Our target was a bacterial transcriptional regulator of the Rrf2 family, with this sequence: MFKLSTKGRYAVRAMYEIAKAYPNGVTLEEISASQNISRVYLAQILNRLRQSRLIKSSRGPGGGYVLRKHPDEVSLYEILEPLEGPGCIASCIDPGEGCEDVEECVAYPIWKKIGQYIECLLRQVKLGDLLRVETEKDKKKLVETITAGCC

And we began from this 94-residue minibinder: EDYIEVYQDEDGNLVVKEKGANKGLSAEAPIKILKKAKEAFPDFIVRVYQFDDEPVRIWIGDDDDDGDQVYIPPEAAEFTPEELKAKIEEEVNN

Predicted starting complex, target first:
Amino acid sequence: MFKLSTKGRYAVRAMYEIAKAYPNGVTLEEISASQNISRVYLAQILNRLRQSRLIKSSRGPGGGYVLRKHPDEVSLYEILEPLEGPGCIASCIDPGEGCEDVEECVAYPIWKKIGQYIECLLRQVKLGDLLRVETEKDKKKLVETITAGCC
Amino acid sequence: EDYIEVYQDEDGNLVVKEKGANKGLSAEAPIKILKKAKEAFPDFIVRVYQFDDEPVRIWIGDDDDDGDQVYIPPEAAEFTPEELKAKIEEEVNN
């Protein structure tokens, strides 16, 4: 069964908190408390996101994590790819991890296509979209938008 | 929140700053860790924090506004610079 890792799920929740403060910063402790993620684990996740150039952290006791670009320019794919790797559906479609005889595998084209659809959906959702969801109508509109963009 | 902050200033002098009530926090481990981290990463800006009985936190970056935050156990004060470097790199890439 497909599912995101704990790091992936926590990364999205952490980035949501950072996006809420944009263009200002938010401390490691504030994110930890708001999302109920331990400081040590959160720091590991945020370091990976910094290395991907999505955020930066200033020196200081709290750190002050700041989004490097507008929330409307940050997709869920950009957040998840550093943590999950490209082809998050099956290892056979990942670079360097795939089946030795890809050309002979009858299922490979299916897994590849499913992976492409998942990537497309994740690229359509921006952090800014999440910040603007207030009602069920907003949620429905968002889902309709990403579905149209990938069909 | 009470903490100890240690770093080297522009002239290479050790700076130890304390905030909050005296709860018996010791700068010994943070100072040892700072010296070894500066040896392991001579071209980086390093700040070391000790909060109450929490793990030691290292901030390390090549710019004042862009660095990694790494939690390490206080036993790291007894690591060699090479062991500390390996631990920091492990945590940064984890």

Let me show you the site. On the target, it centred on a strand running through K56 and S57 and the loop that followed, S58, R59, G60 and P61. Beside these lay helices bearing L28 and E29, and a stretch from R39 to Q51. Keep in mind that every structure and every effect on binding here was computed, not measured, and could be mistaken. In each round, a script altered the current lead, which at first was the starting design.

## Round 1: Y49→H

We began with Y49→H. The binder's Y49, on its third strand, lay against the target's G60 and P61 and hydrogen-bonded to the G60 backbone. With histidine in place, the binder was predicted to bind about as well, and the current lead stayed. H49 lost the hydrogen bond but still covered both residues, so a ring may have been enough here.

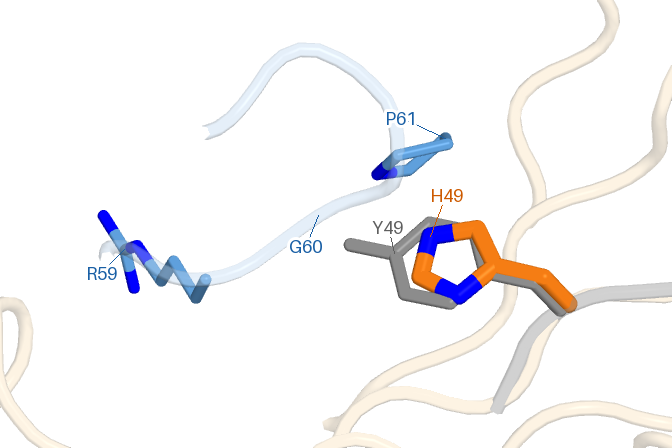
Y49→H beside the target's R59, G60 and P61, with the old side chain in gray, the new one in orange and target residues in blue. In every panel, a dashed line is a polar contact in that particular model; the text counts only contacts that most of the models share.

## Round 2: D68→E

Next came D68→E, on the binder's fifth strand. The aspartate rested against the target's N47 and R50 and formed a salt bridge with R50. The change appeared detrimental to predicted binding. Glutamate kept those contacts, but the binder's R57 and D65 lost their hold on the target's loop. Perhaps the extra carbon nudged the binder out of position.

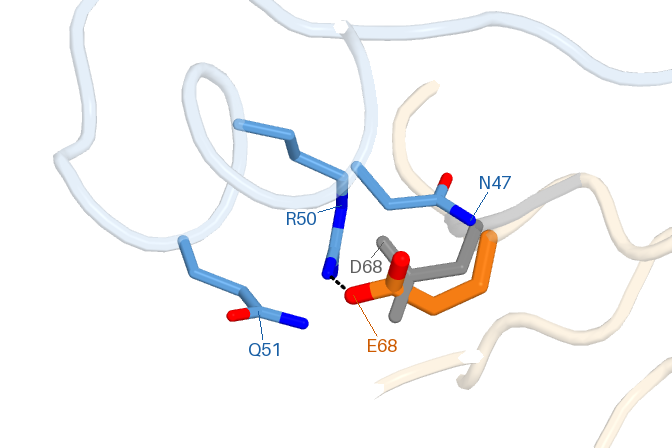
D68→E with the target's N47, R50 and Q51.

## Round 3: R47→A and W59→L

Now a pair, R47→A and W59→L. The binder's R47 leaned on the target's R59, positive beside positive. Its W59, on the fourth strand, covered the target's S58 and R59 and hydrogen-bonded to the backbone of S57 and S58. Together the changes rendered the binder far less potent in prediction, and no reliable bound arrangement emerged. Leucine lacks tryptophan's broad ring and hydrogen-bond donor, which may have mattered, but we could not separate the two changes.

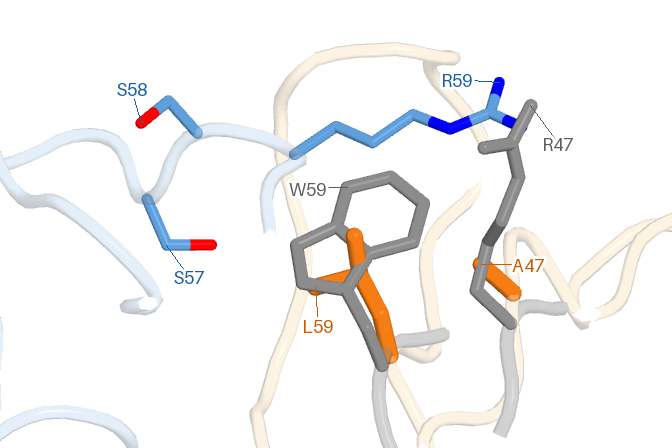
W59→L and R47→A with the target's S57, S58 and R59.

## Round 4: W59→Q and Y71→M

W59→Q replaced that same tryptophan, while Y71→M replaced a fifth-strand tyrosine nestled among the target's L28, R39, V40 and A43. Predicted engagement of the target fell sharply. Again, the binder could not be placed with confidence. Trading two broad rings for flexible chains plausibly removed support from both the loop and the helices.

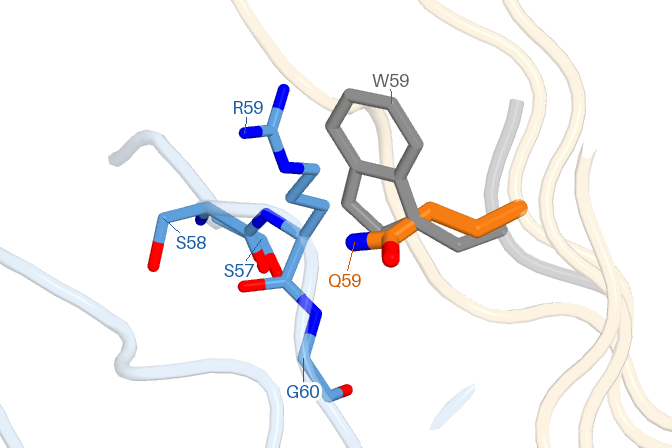
W59→Q, with the variant laid onto the earlier design's pose, beside the target's S57, S58, R59 and G60.

## Round 5: N93→L and N94→Y

At the binder's tail we had N93→L and N94→Y. N93 only grazed the target's R48 and Q51, while N94 touched Q44 and hydrogen-bonded through its backbone to K7. Owing to this pair, the modelled complex weakened. L93 just brushed Q51, and Y94 found no lasting partner. This polar edge may have offered little to greasier side chains.

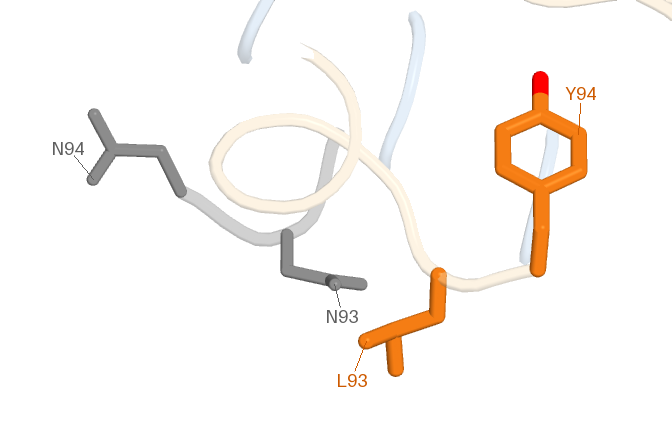
N94→Y and N93→L, with the old binder laid onto the new pose and no target residue near enough to draw.

## Round 6: D66→Q and Q69→S

Then came D66→Q and Q69→S. The binder's D66, in a loop, formed salt bridges with the target's R50 and R68, touched K56 and paired backbone to backbone with S57. Q69 hydrogen-bonded to the target's S57 and Y65, and through its backbone to N47. The computation suggested that these changes disfavored complex formation. Q66 only skimmed the arginines, and S69 kept just its backbone bond. Lost charge at one position and lost reach at the other could each have contributed.

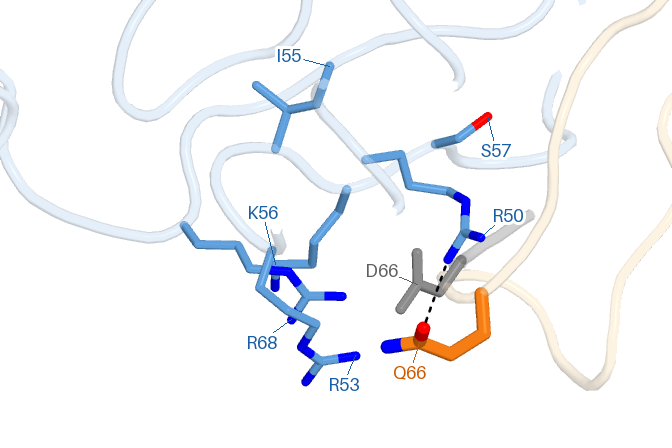
D66→Q with the target's R50, R53, I55, K56, S57 and R68.

## Round 7: Y49→I and E91→D

Y49→I returned to the tyrosine over the target's G60 and P61, and E91→D shortened a glutamate on the binder's third helix that hydrogen-bonded to the target's Q44. With both in place, the binder was expected to bind worse. I49 still touched the loop, without the hydrogen bond, and D91 hardly reached Q44. Since histidine had lost that same bond at no clear cost, the missing ring or the shorter acid seemed likelier explanations.

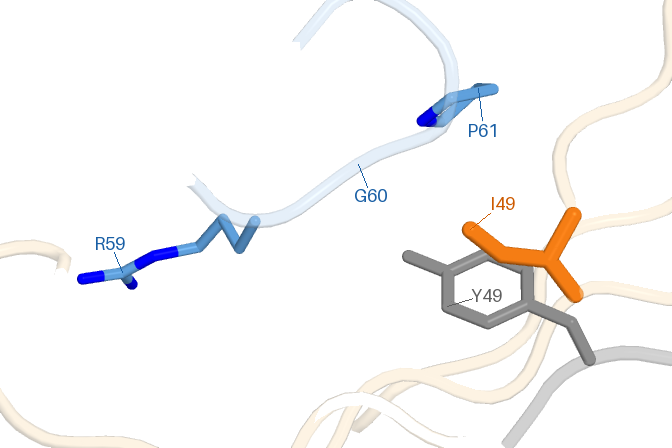
Y49→I with the target's R59, G60 and P61.

## Round 8: R57→V

R57→V changed a fourth-strand arginine of the binder that hydrogen-bonded to the backbone of the target's P61. In the model, this appeared harmful to binding. Valine made no steady contact, and the binder's W59, D64 and D65 also lost contacts along that stretch. The arginine's long reach probably helped hold the loop in place.

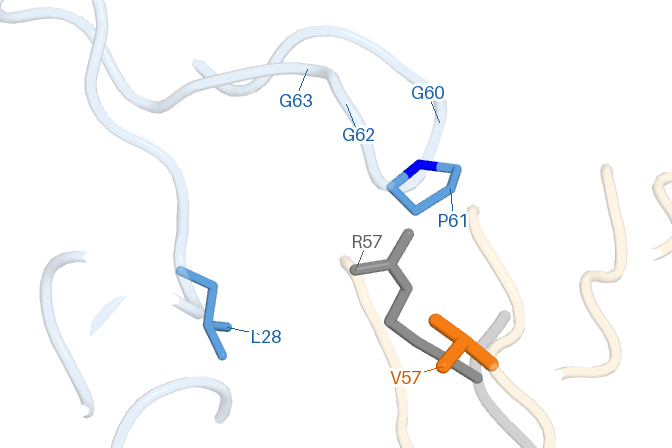
R57→V with the target's L28, G60, P61, G62 and G63.

## Round 9: W59→E

Here W59→E came alone, swapping the ring over the target's S58 and R59 for an acid. It made the binder less potent, as predicted by the model. E59 touched the target's R59 and hydrogen-bonded to the G60 backbone, but formed no salt bridge, and the bonds to S57 and S58 were gone. This suggested that tryptophan's shape and donor mattered, consistent with the leucine and glutamine variants.

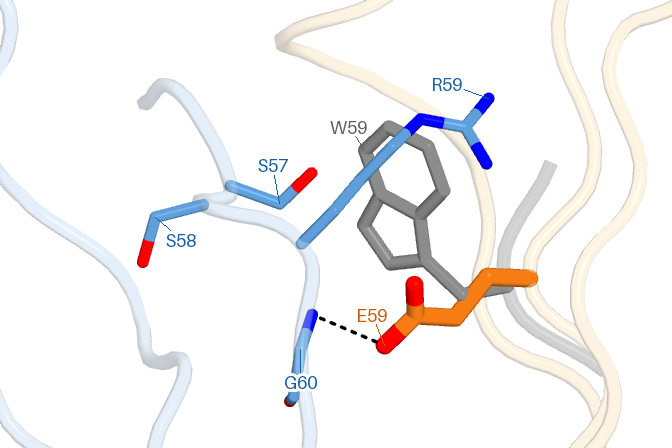
W59→E with the target's S57, S58, R59 and G60.

## Round 10: R47→I and D68→E

R47→I removed the binder's positive charge beside the target's R59, while D68→E again lengthened the acid facing R50. Computed engagement was reduced relative to the current lead. I47 still lay against R59, and E68 kept its salt bridge but left N47. Because D68→E had been unfavorable alone, this told us little about the isoleucine.

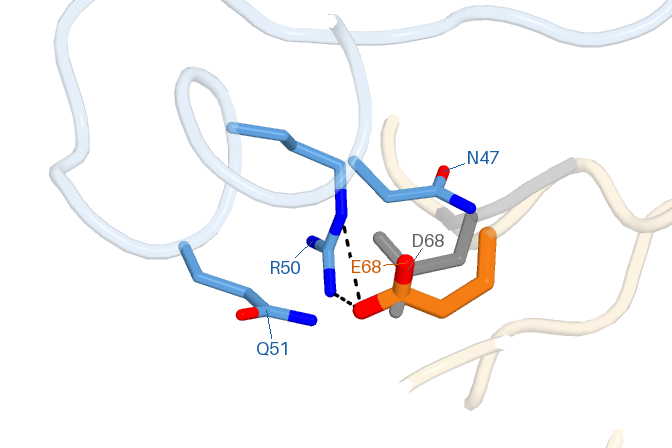
D68→E with the target's N47, R50 and Q51.

## Round 11: R47→D

With R47→D, the binder's third-strand arginine, pressed against the target's R59, became an aspartate. Owing to this change, the predicted complex strengthened, and the variant became the current lead. D47 formed a salt bridge with R59, and the binder's I45 now settled against that arginine too. The simplest reading was that repulsion had become attraction.

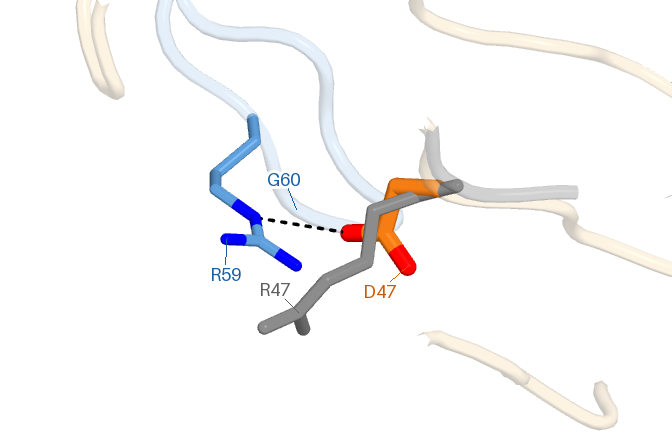
R47→D with the target's R59 and G60.

## Round 12: Y49→H

Y49→H came up again, now with D47 nearby. The tyrosine still covered the target's G60 and P61 and bonded to the G60 backbone. This time the change was predicted to disfavor complex formation. As before, histidine kept the packing and lost the bond. The contacts did not explain the different outcome, so a change tolerated in one design need not be tolerated in the next.

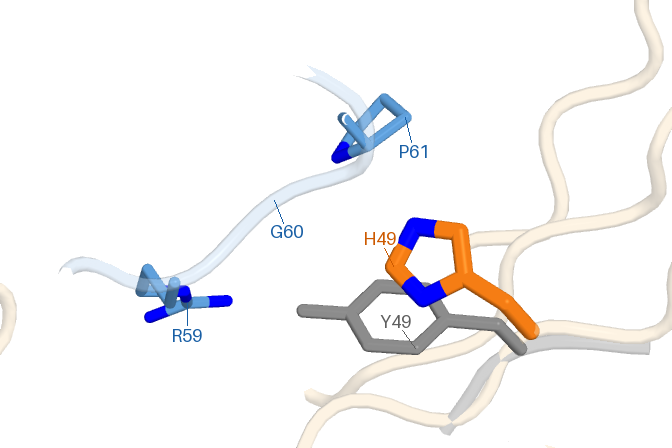
Y49→H with the target's R59, G60 and P61.

## Round 13: D47→A and V70→Y

D47→A replaced the acid paired with the target's R59, and V70→Y enlarged a fifth-strand residue that scarcely touched the target's N47. With these in place, the binder was modelled as binding worse. A47 still touched R59, but the binder's I45 and D64 no longer packed there, and Y70 merely brushed N47 and Q51. Losing the salt bridge was a plausible cause, although the tyrosine may have contributed.

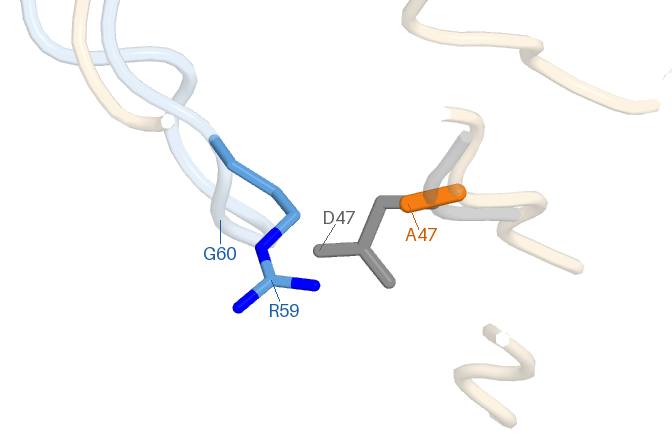
D47→A with the target's R59 and G60.

## Round 14: P55→M and V92→I

Next were P55→M and V92→I. The binder's P55 sat in a loop with no stable target contact, while V92, on the third helix, hydrogen-bonded through its backbone to the target's Q51. The pair appeared beneficial to predicted binding, and both changes joined D47 in the current lead.

M55 lay against the target's R39 and V40, and I92 kept the backbone bond. The binder's D52 also gained a salt bridge to R39, and its R57 and W59 added hydrogen bonds to the target's G60 and S57, respectively. Methionine may have covered unused nonpolar surface, or losing proline may have freed the loop, but neither change was tested alone.

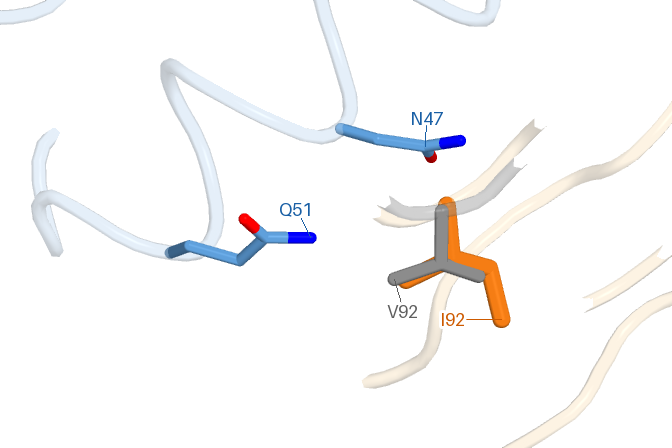
V92→I with the target's N47 and Q51.

## Round 15: G67→D and Q69→N

Now consider G67→D and Q69→N. The binder's G67 used its backbone to bond with the target's R50 and S57. Q69 bonded to S57, touched Y65 and reached N47 through its backbone. These changes left the binder far less potent in the prediction. D67 kept a bond to S57 but lost R50, while N69 gave up N47 and Y65 and bonded to the target's G64 backbone. Glycine may have allowed a close approach that aspartate could not, and asparagine, like serine earlier, may have been too short.

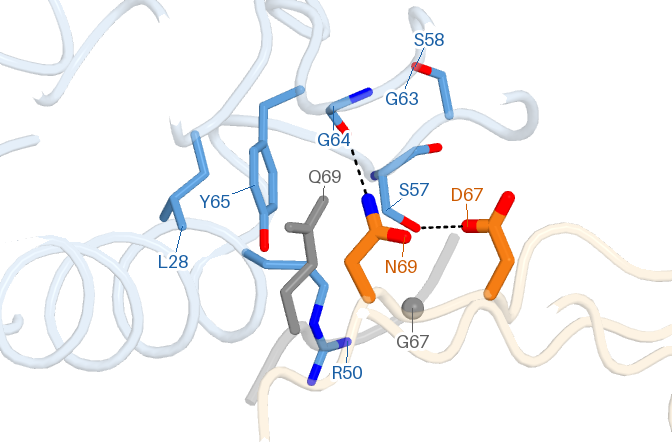
Q69→N and G67→D with the target's L28, R50, S57, S58, G63, G64 and Y65.

## Round 16: D47→E and D66→T

D47→E lengthened the acid paired with the target's R59. D66→T replaced one that by now bridged the target's R50, R53 and R68, besides contacting K56 and S57. Predicted engagement dropped steeply. E47 kept its salt bridge, whereas T66 only grazed R50, S57 and R68. That pointed toward the lost charge at 66, echoing the glutamine variant, though a cost from E47 remained possible.

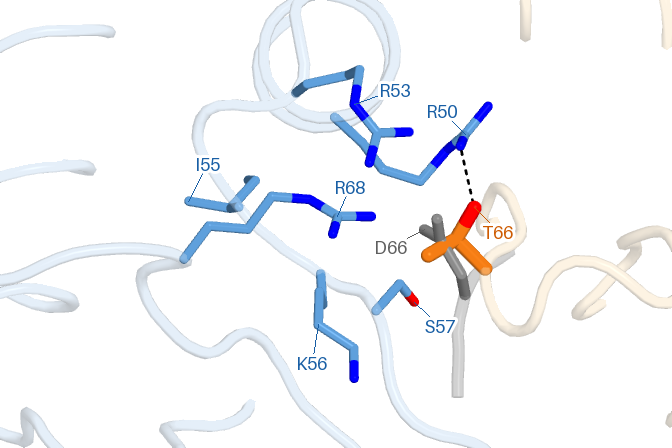
D66→T with the target's R50, R53, I55, K56, S57 and R68.

## What the predictions favored

The best design overall came from round 14 and carried R47→D, P55→M and V92→I. Its interface was modelled with confidence, and it was predicted to bind far better than the start.

Here is its sequence: EDYIEVYQDEDGNLVVKEKGANKGLSAEAPIKILKKAKEAFPDFIVDVYQFDDEMVRIWIGDDDDDGDQVYIPPEAAEFTPEELKAKIEEEINN

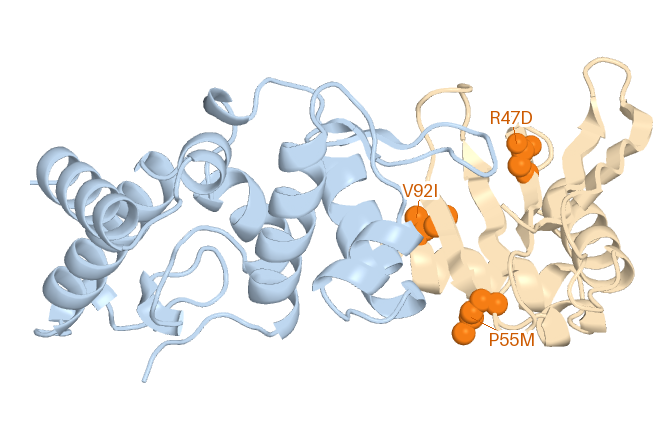
The whole final complex, with the target in pale blue, the binder in pale orange and side chains that differ from the start as orange spheres.

So what did this target want? The predictions favored short acids facing its arginines: the binder's D47 against R59, D68 against R50, and D66 among R50, R53 and R68. Along the target's strand and loop, they favored the binder's W59 and Y49, rings that pack and donate hydrogen bonds, with a long R57 reaching the loop backbone.

On less direct evidence, from paired changes, they favored the binder's Y71 and M55 over the target's R39 and V40, a compact G67 and full-length Q69 beside its S57, and E91 reaching its Q44.

They argued against a positive charge facing the target's R59, against lengthening the binder's D68, and against replacing its W59 or R57 with smaller residues. More tentatively, they argued against neutralizing D66 or putting bulky hydrophobic residues on the binder's last two positions.